User: The target is inositol monophosphatase from Desulfurococcus.

Target sequence: MHVDSSIVDASRRILAGLKTLLREHYGDAYYGNVVGEGVSGDVTRRIDLLAEEYVVEEFSRAGFNTWVISEEKGVYKLRERAEYIVLLDPLDGSLNYASQIPFSSVSIAVYKASDPPPLLHEAIYGVVASIFSDIQVEYVNGKVLYNGRVFEQRAGKNTGFKVASIYFDSVEELSILRDMFMNHTGGFKLRVMGSAALEATLAALGLIDYFISLTGRLRNTDVALAVATAERLGGRVLVDPPLSNLRVDGVKILRRLAIGSSRDAFMEELRNRWFSGG

Starting minibinder: DEEERRQIDEAFDIAEEILRRSERRGGNDDDDIAQAYMILFQAFNGDDDDGDVYINPAALRRRR

Folding the sequences together gives this model.
Amino acid sequence: MHVDSSIVDASRRILAGLKTLLREHYGDAYYGNVVGEGVSGDVTRRIDLLAEEYVVEEFSRAGFNTWVISEEKGVYKLRERAEYIVLLDPLDGSLNYASQIPFSSVSIAVYKASDPPPLLHEAIYGVVASIFSDIQVEYVNGKVLYNGRVFEQRAGKNTGFKVASIYFDSVEELSILRDMFMNHTGGFKLRVMGSAALEATLAALGLIDYFISLTGRLRNTDVALAVATAERLGGRVLVDPPLSNLRVDGVKILRRLAIGSSRDAFMEELRNRWFSGG
Amino acid sequence: DEEERRQIDEAFDIAEEILRRSERRGGNDDDDIAQAYMILFQAFNGDDDDGDVYINPAALRRRR
Repeated sequence: MHVDSSIVDASRRILAGLKTLLREHYGDAYYGNVVGEGVSGDVTRRIDLLAEEYVVEEFSRAGFNTWVISEEKGVYKLRERAEYIVLLDPLDGSLNYASQIPFSSVSIAVYKASDPPPLLHEAIYGVVASIFSDIQVEYVNGKVLYNGRVFEQRAGKNTGFKVASIYFDSVEELSILRDMFMNHTGGFKLRVMGSAALEATLAALGLIDYFISLTGRLRNTDVALAVATAERLGGRVLVDPPLSNLRVDGVKILRRLAIGSSRDAFMEELRNRWFSGG
Repeated sequence: DEEERRQIDEAFDIAEEILRRSERRGGNDDDDIAQAYMILFQAFNGDDDDGDVYINPAALRRRR
């Protein structure tokens, strides 16, 4: 008989076990080896499969009627009918993990199953947890928790610089960024750290000023928590396809995502250029 | 200031040309993408970071 009192309690227990498993195998070259590709075409490493299999098995044992949508193998229908849908990235930043760069995370988002399927920002529970630091951000019952403490408002720190996490890989994408930055040149420091889940979540909290991905390779499994967090804290989410089209019924590609402050000239200009033909 | 703006503008010129050449060769090679990032991020992050451009090469590798 399973002792979890809720899907939230199960999710928290499973996350804790997964972090232990990932820490135990850190630095083991056998688990860093490429063994295939995931459903979205990304490289799959042995550690990715181990982590995914662990989480899926634990949700199967938890005694809730769940389907799991996971980055590596797609949809697991653990029961004939689902009461809950779990959107999973069991190891975001797996190349960092394999390279012993300590910047990687786990993303779990839980939805009440519905017809039509729920939208990406409608999670009833979510978590992004750093594997190698104490950062853990949860969305629980309409509240954002940072390391277990209620995080009520986007951070408003003035560090003297705007910190932006930015991903691009084409001339077209770079041209959009050029137009933006040439109008806002002062005080930017740029980062690319290798875990979109963690970077987007930091932006949703306002701990960094922007997360921007234009690559067309970002997945719903990476950013479900960050989107819910940004929406809850009154931040700005720019996404293509729009949130109204992002049903949680499979692994989905987001062509563009930007997260930042809601009353921010940089974000407003980015929105205008994405939709105004500029 | 105007010198910083000009340096950033020049960095965009260089980064765009690197990616344009890569695209003419049939797609964006990871090394070309990394080089474009390095040039652009150096212009924004400046020398006060001792040349550190805060780029993780693993983050630029596509998940093939």

All structures and binding effects here are predictions from modeling, not measurements.

The first step puts tyrosine in place of both Phe41 and Arg61 of the binder. Phe41, in helix 2, rests on target Leu190, Arg191 and Val192, and loop residue Arg61 on target Leu95. How does this variant stack up against the start?

Expert: Behind it in predicted binding, so the start remains the working design. Tyr41 keeps only Leu190, Tyr61 finds no stable partner, and binder Tyr37 and Asn45 each lose a hydrogen bond. The added hydroxyl may suit this largely nonpolar patch poorly, but either mutation could be responsible.

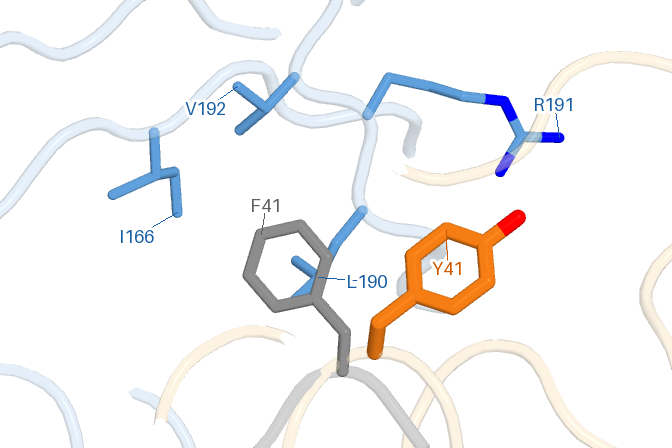
Tyrosine in place of Phe41 near target Leu190, Arg191 and Val192, with the old side chain gray, the new one orange and target residues blue. The close-ups each come from a single predicted structure, whose polar contacts are dashed; only those that persist from model to model count as bonds in the text.

User: How does binding change with glycine in place of Ala58 and lysine in place of Arg64? In the binder's tail, Ala58 contacts target Leu95 and Arg64 grazes the target around Asp42.

Expert: Predicted binding stays about as is, and neither is kept. Gly58 only brushes Leu95 and Lys64 makes no lasting contact, suggesting the original contacts contribute little.

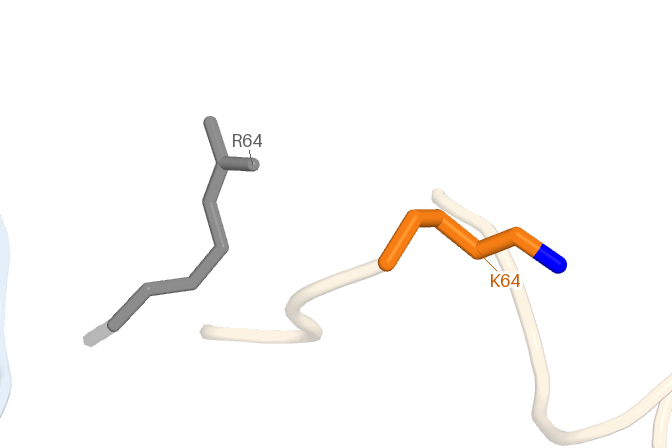
Lysine in place of Arg64, with the old binder overlaid on the new pose.

User: Helix 2's Phe44 sits against target Phe181, Phe188 and Leu190. Would methionine in its place be preferred?

Expert: No, the working design is predicted to bind better and stays. Methionine reaches the same residues, but a flat, rigid ring probably fits this aromatic cluster better than a flexible chain.

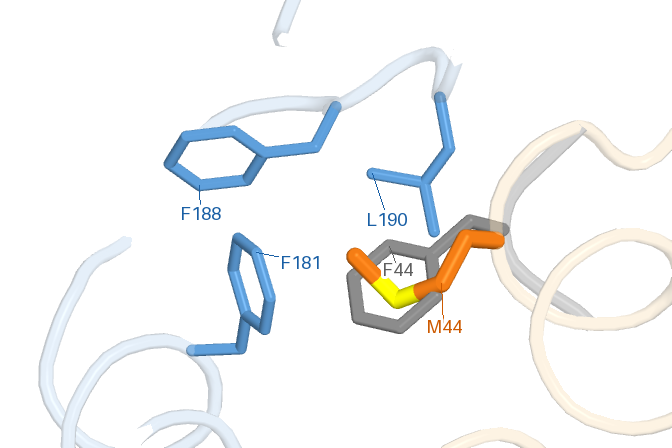
Methionine in place of Phe44, with target Phe181, Phe188 and Leu190.

User: Loop residue Tyr54 lies on target Arg191 and shares a backbone hydrogen bond with target Val192. What is the impact of phenylalanine in its place?

Expert: Computed binding strength is essentially unaffected, so Tyr54 stays. Both contacts survive, and the hydroxyl seems dispensable.

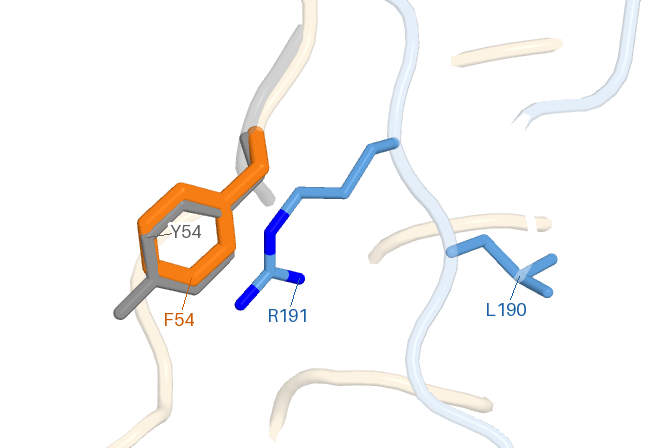
Phenylalanine in place of Tyr54, with target Leu190 and Arg191.

User: Leu19, in helix 1, contacts target Phe168, Ser170 and Val171. Where does isoleucine in its place rank?

Expert: Behind the working design in the predictions, so it is dropped. Ile19 keeps those partners, but binder Glu23 loses target Ser170. Branching closer to the backbone may disturb the local fit.

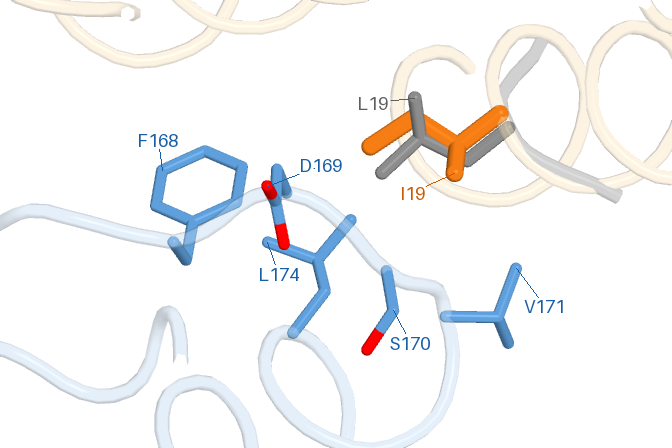
Isoleucine in place of Leu19, with target Phe168, Ser170, Val171 and Leu174.

User: What happens with isoleucine in place of Ala15 and arginine in place of Asn28? Ala15, in helix 1, grazes target Leu174, while Asn28, between the helices, hydrogen-bonds to the backbone of target Asp169.

Expert: The pair sharply erodes predicted binding and is discarded. Ile15 now rests on Leu174, but Arg28 loses the hydrogen bond, and binder Glu23 loses its packing against target Ser170 and Val171. Crowding at 15, the missing bond, or both could explain it.

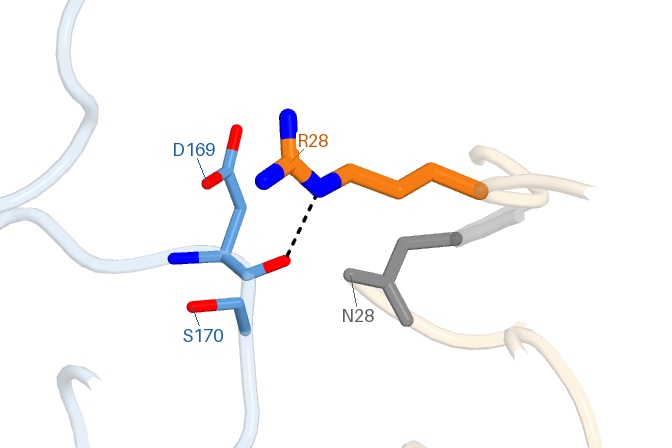
Arginine in place of Asn28, with target Asp169 and Ser170.

User: Ile14, in helix 1, has no consistent target contact. Would glutamate in its place be favored?

Expert: No, neither is predicted to bind better, and Ile14 stays. Glutamate also sits clear of the interface, which likely explains why the charge is tolerated.

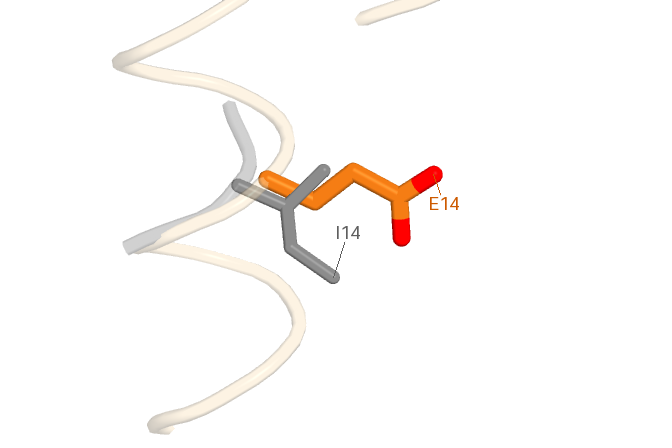
Glutamate in place of Ile14, with no target residue close enough to draw.

User: Helix 1's Glu16 touches target Leu174 and forms a salt bridge with target Arg178, while Arg64 only skims the target. What do tyrosine in place of Glu16 and leucine in place of Arg64 do?

Expert: Predicted binding strength decreases, so neither carries forward. Tyr16 trades its old partners for target Val171, and Leu64 has no stable contact. The lost salt bridge is a plausible cause, though the mutations are not separated.

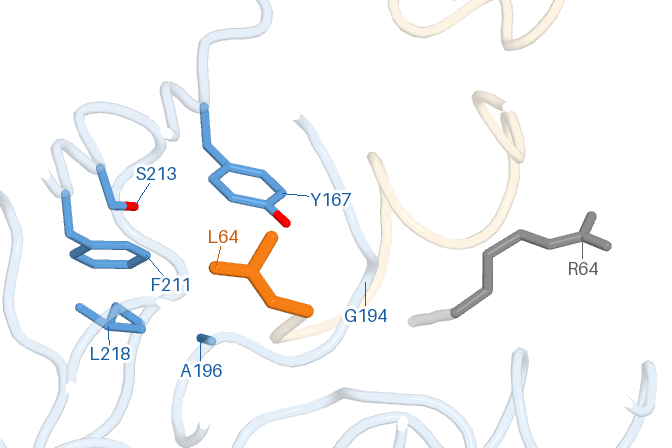
Leucine in place of Arg64, with the old binder overlaid on the new pose and target Tyr167, Phe211 and Leu218 among the residues drawn.

User: How does the binder compare with isoleucine in place of Asn45 and leucine in place of Arg63? Asn45, in helix 2, hydrogen-bonds with target Lys189 and the backbone of Leu190. Arg63, in the tail, brushes target Val43 and Arg217.

Expert: It is predicted to fall far behind, and is rejected. No reliable binding pose emerges, so new contacts cannot be read. Isoleucine's side chain cannot hydrogen-bond to the target strand, which may matter, but Leu63 could share the blame.

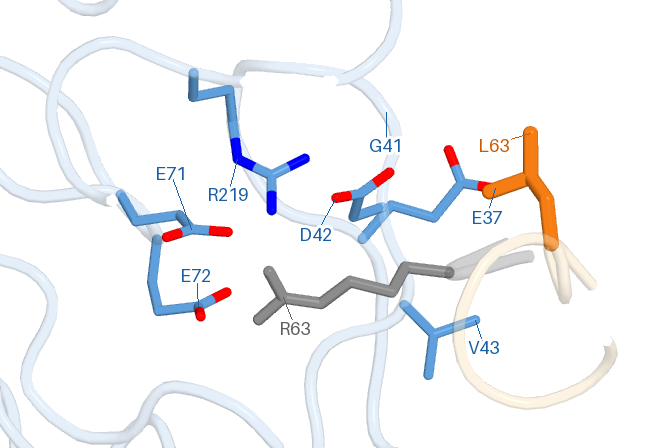
Leucine in place of Arg63, with the variant overlaid on the earlier pose near target Asp42, Val43 and Arg219.

User: Helix 2's Leu40 presses on target Phe168 and Leu174, and Tyr54 contacts target Arg191 and Val192. How do valine in place of Leu40 and phenylalanine in place of Tyr54 change things?

Expert: They boost predicted binding, and this variant becomes the working design. Val40 only grazes target Leu174 and Leu190, and Phe54 has no lasting contact. Elsewhere, binder Ile8 gains target Met182 and Glu16 gains Val171, while Phe12 loses Phe181. Since Phe54 alone was neutral, valine probably drives the gain, by itself or in combination. Its smaller size may let the helices settle better, though the contacts offer no clear explanation.

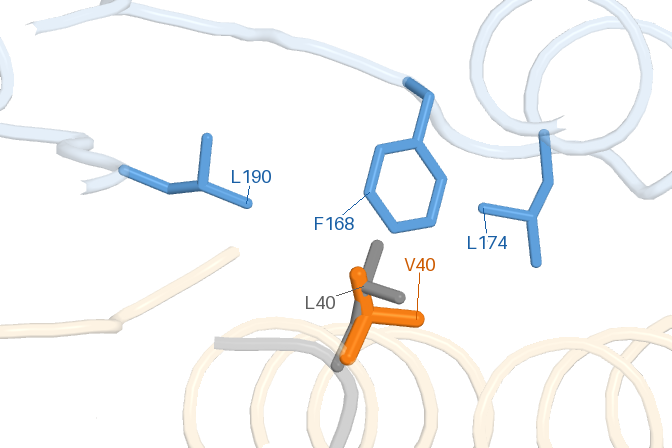
Valine in place of Leu40, with target Phe168, Leu174 and Leu190.

User: In helix 1, Asp13 forms a salt bridge with target Arg178, and Glu23 contacts target Ser170 and Val171, hydrogen-bonding to the latter's backbone. Would tyrosine in place of Asp13 and proline in place of Glu23 be preferred?

Expert: No, the working design is predicted to bind far better and stays. Tyr13 hardly reaches Arg178, Pro23 loses its hold on the target, and binder Asp9, Phe12 and Leu19 each lose a contact. The missing charge and proline's tendency to break helices could both contribute.

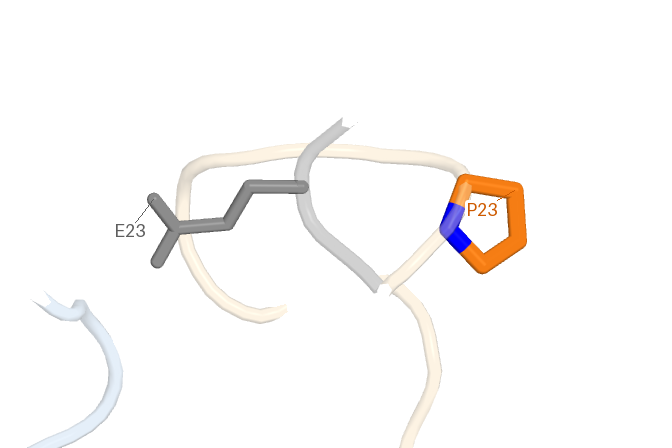
Proline in place of Glu23, with the old binder overlaid on the new pose.

User: Leu19 now touches target Phe168, Ser170, Val171 and Leu174, and Arg61's backbone hydrogen-bonds to target Arg217. What is the impact of phenylalanine in place of Leu19 and lysine in place of Arg61?

Expert: Modeled binding strength drops steeply, and both are discarded. Phe19 adds target Asp169, and Lys61 forms salt bridges with target Asp89, Asp92 and Asp222. However, binder Phe12 loses target Met182, and Glu23 loses Ser170, as it does with Ile19. The bulky ring may displace helix 1, although lysine's role is unresolved.

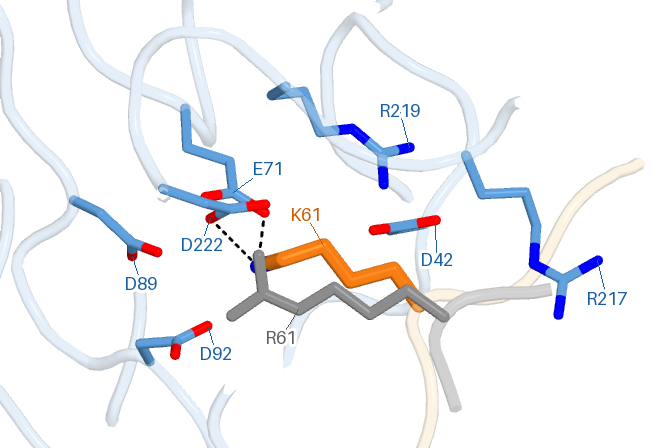
Lysine in place of Arg61, with target Asp89, Asp92, Arg217 and Asp222.

User: Where do asparagine in place of Phe12 and tryptophan in place of Tyr37 leave the binder? Helix 1's Phe12 lies on target Leu174, Arg178 and Met182. Helix 2's Tyr37 touches target Phe168 and Val192 and hydrogen-bonds to Phe168's backbone.

Expert: Far behind in predicted binding, so the working design stands. The model finds no dependable pose. Asparagine gives up a large hydrophobic surface, and tryptophan adds bulk while removing the hydroxyl. Either might undo the fit.

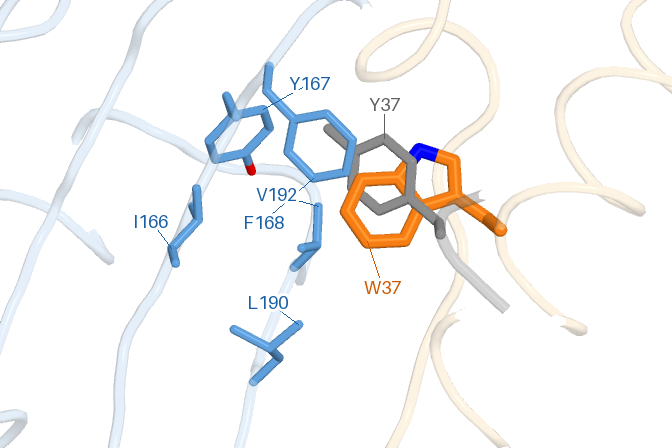
Tryptophan in place of Tyr37, with target Tyr167, Phe168 and Val192.

User: Phe41 now contacts target Ile166, Leu190, Arg191 and Val192. What does isoleucine in its place do?

Expert: It boosts predicted binding and is kept. Ile41 touches just Leu190 and Val192, while binder Phe54 gains target Met193. A compact aliphatic side chain seems to suit this strand better than a ring, consistent with the earlier setback involving Tyr41.

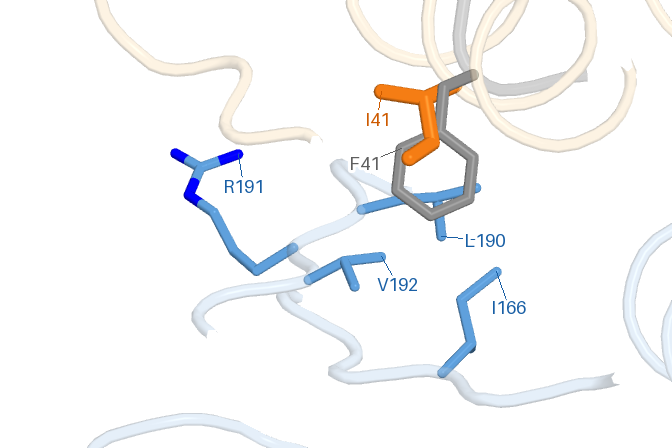
Isoleucine in place of Phe41, with target Ile166, Leu190, Arg191 and Val192.

User: Which design is best overall, and what does this target want?

Expert: The best carries Val40, Ile41 and Phe54. It has a confidently modeled interface and is predicted to bind far better than the start.

Final sequence: DEEERRQIDEAFDIAEEILRRSERRGGNDDDDIAQAYMIVIQAFNGDDDDGDVFINPAALRRRR

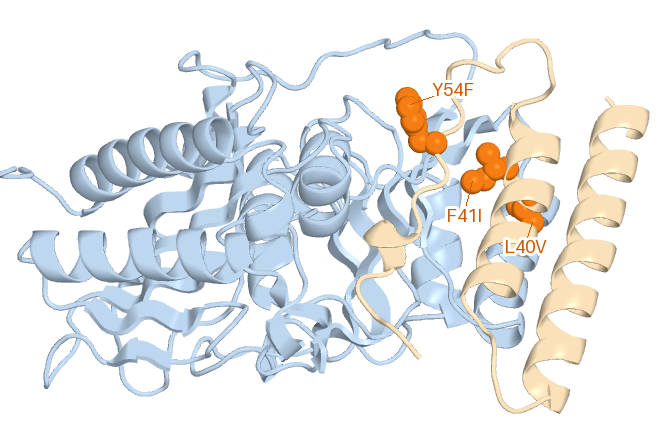
The final complex, with the target pale blue, the binder pale orange and the changed side chains as orange spheres.

The predictions favor a hydrophobic center with carefully sized binder side chains: an aromatic ring at 44 against target Phe181 and Phe188, leucine at 19 beside target Phe168 and Val171, isoleucine at 41 on target Leu190 and Val192, and probably the smaller valine at 40.

They also favor keeping binder Phe12 and Tyr37, the acidic Asp9, Asp13 and Glu16 around target Arg178, and the hydrogen bonds from Glu23, Asn28 and Asn45 to the target backbone. That evidence is softer, since these residues change only in paired mutations or, for Asp9, not at all.

Binder positions 14, 54, 58 and 64 tolerate some substitutions. The changes to avoid, by these predictions, are added bulk in the center, proline within helix 1 and the loss of polar anchors. Extra contacts alone do not ensure better predicted binding.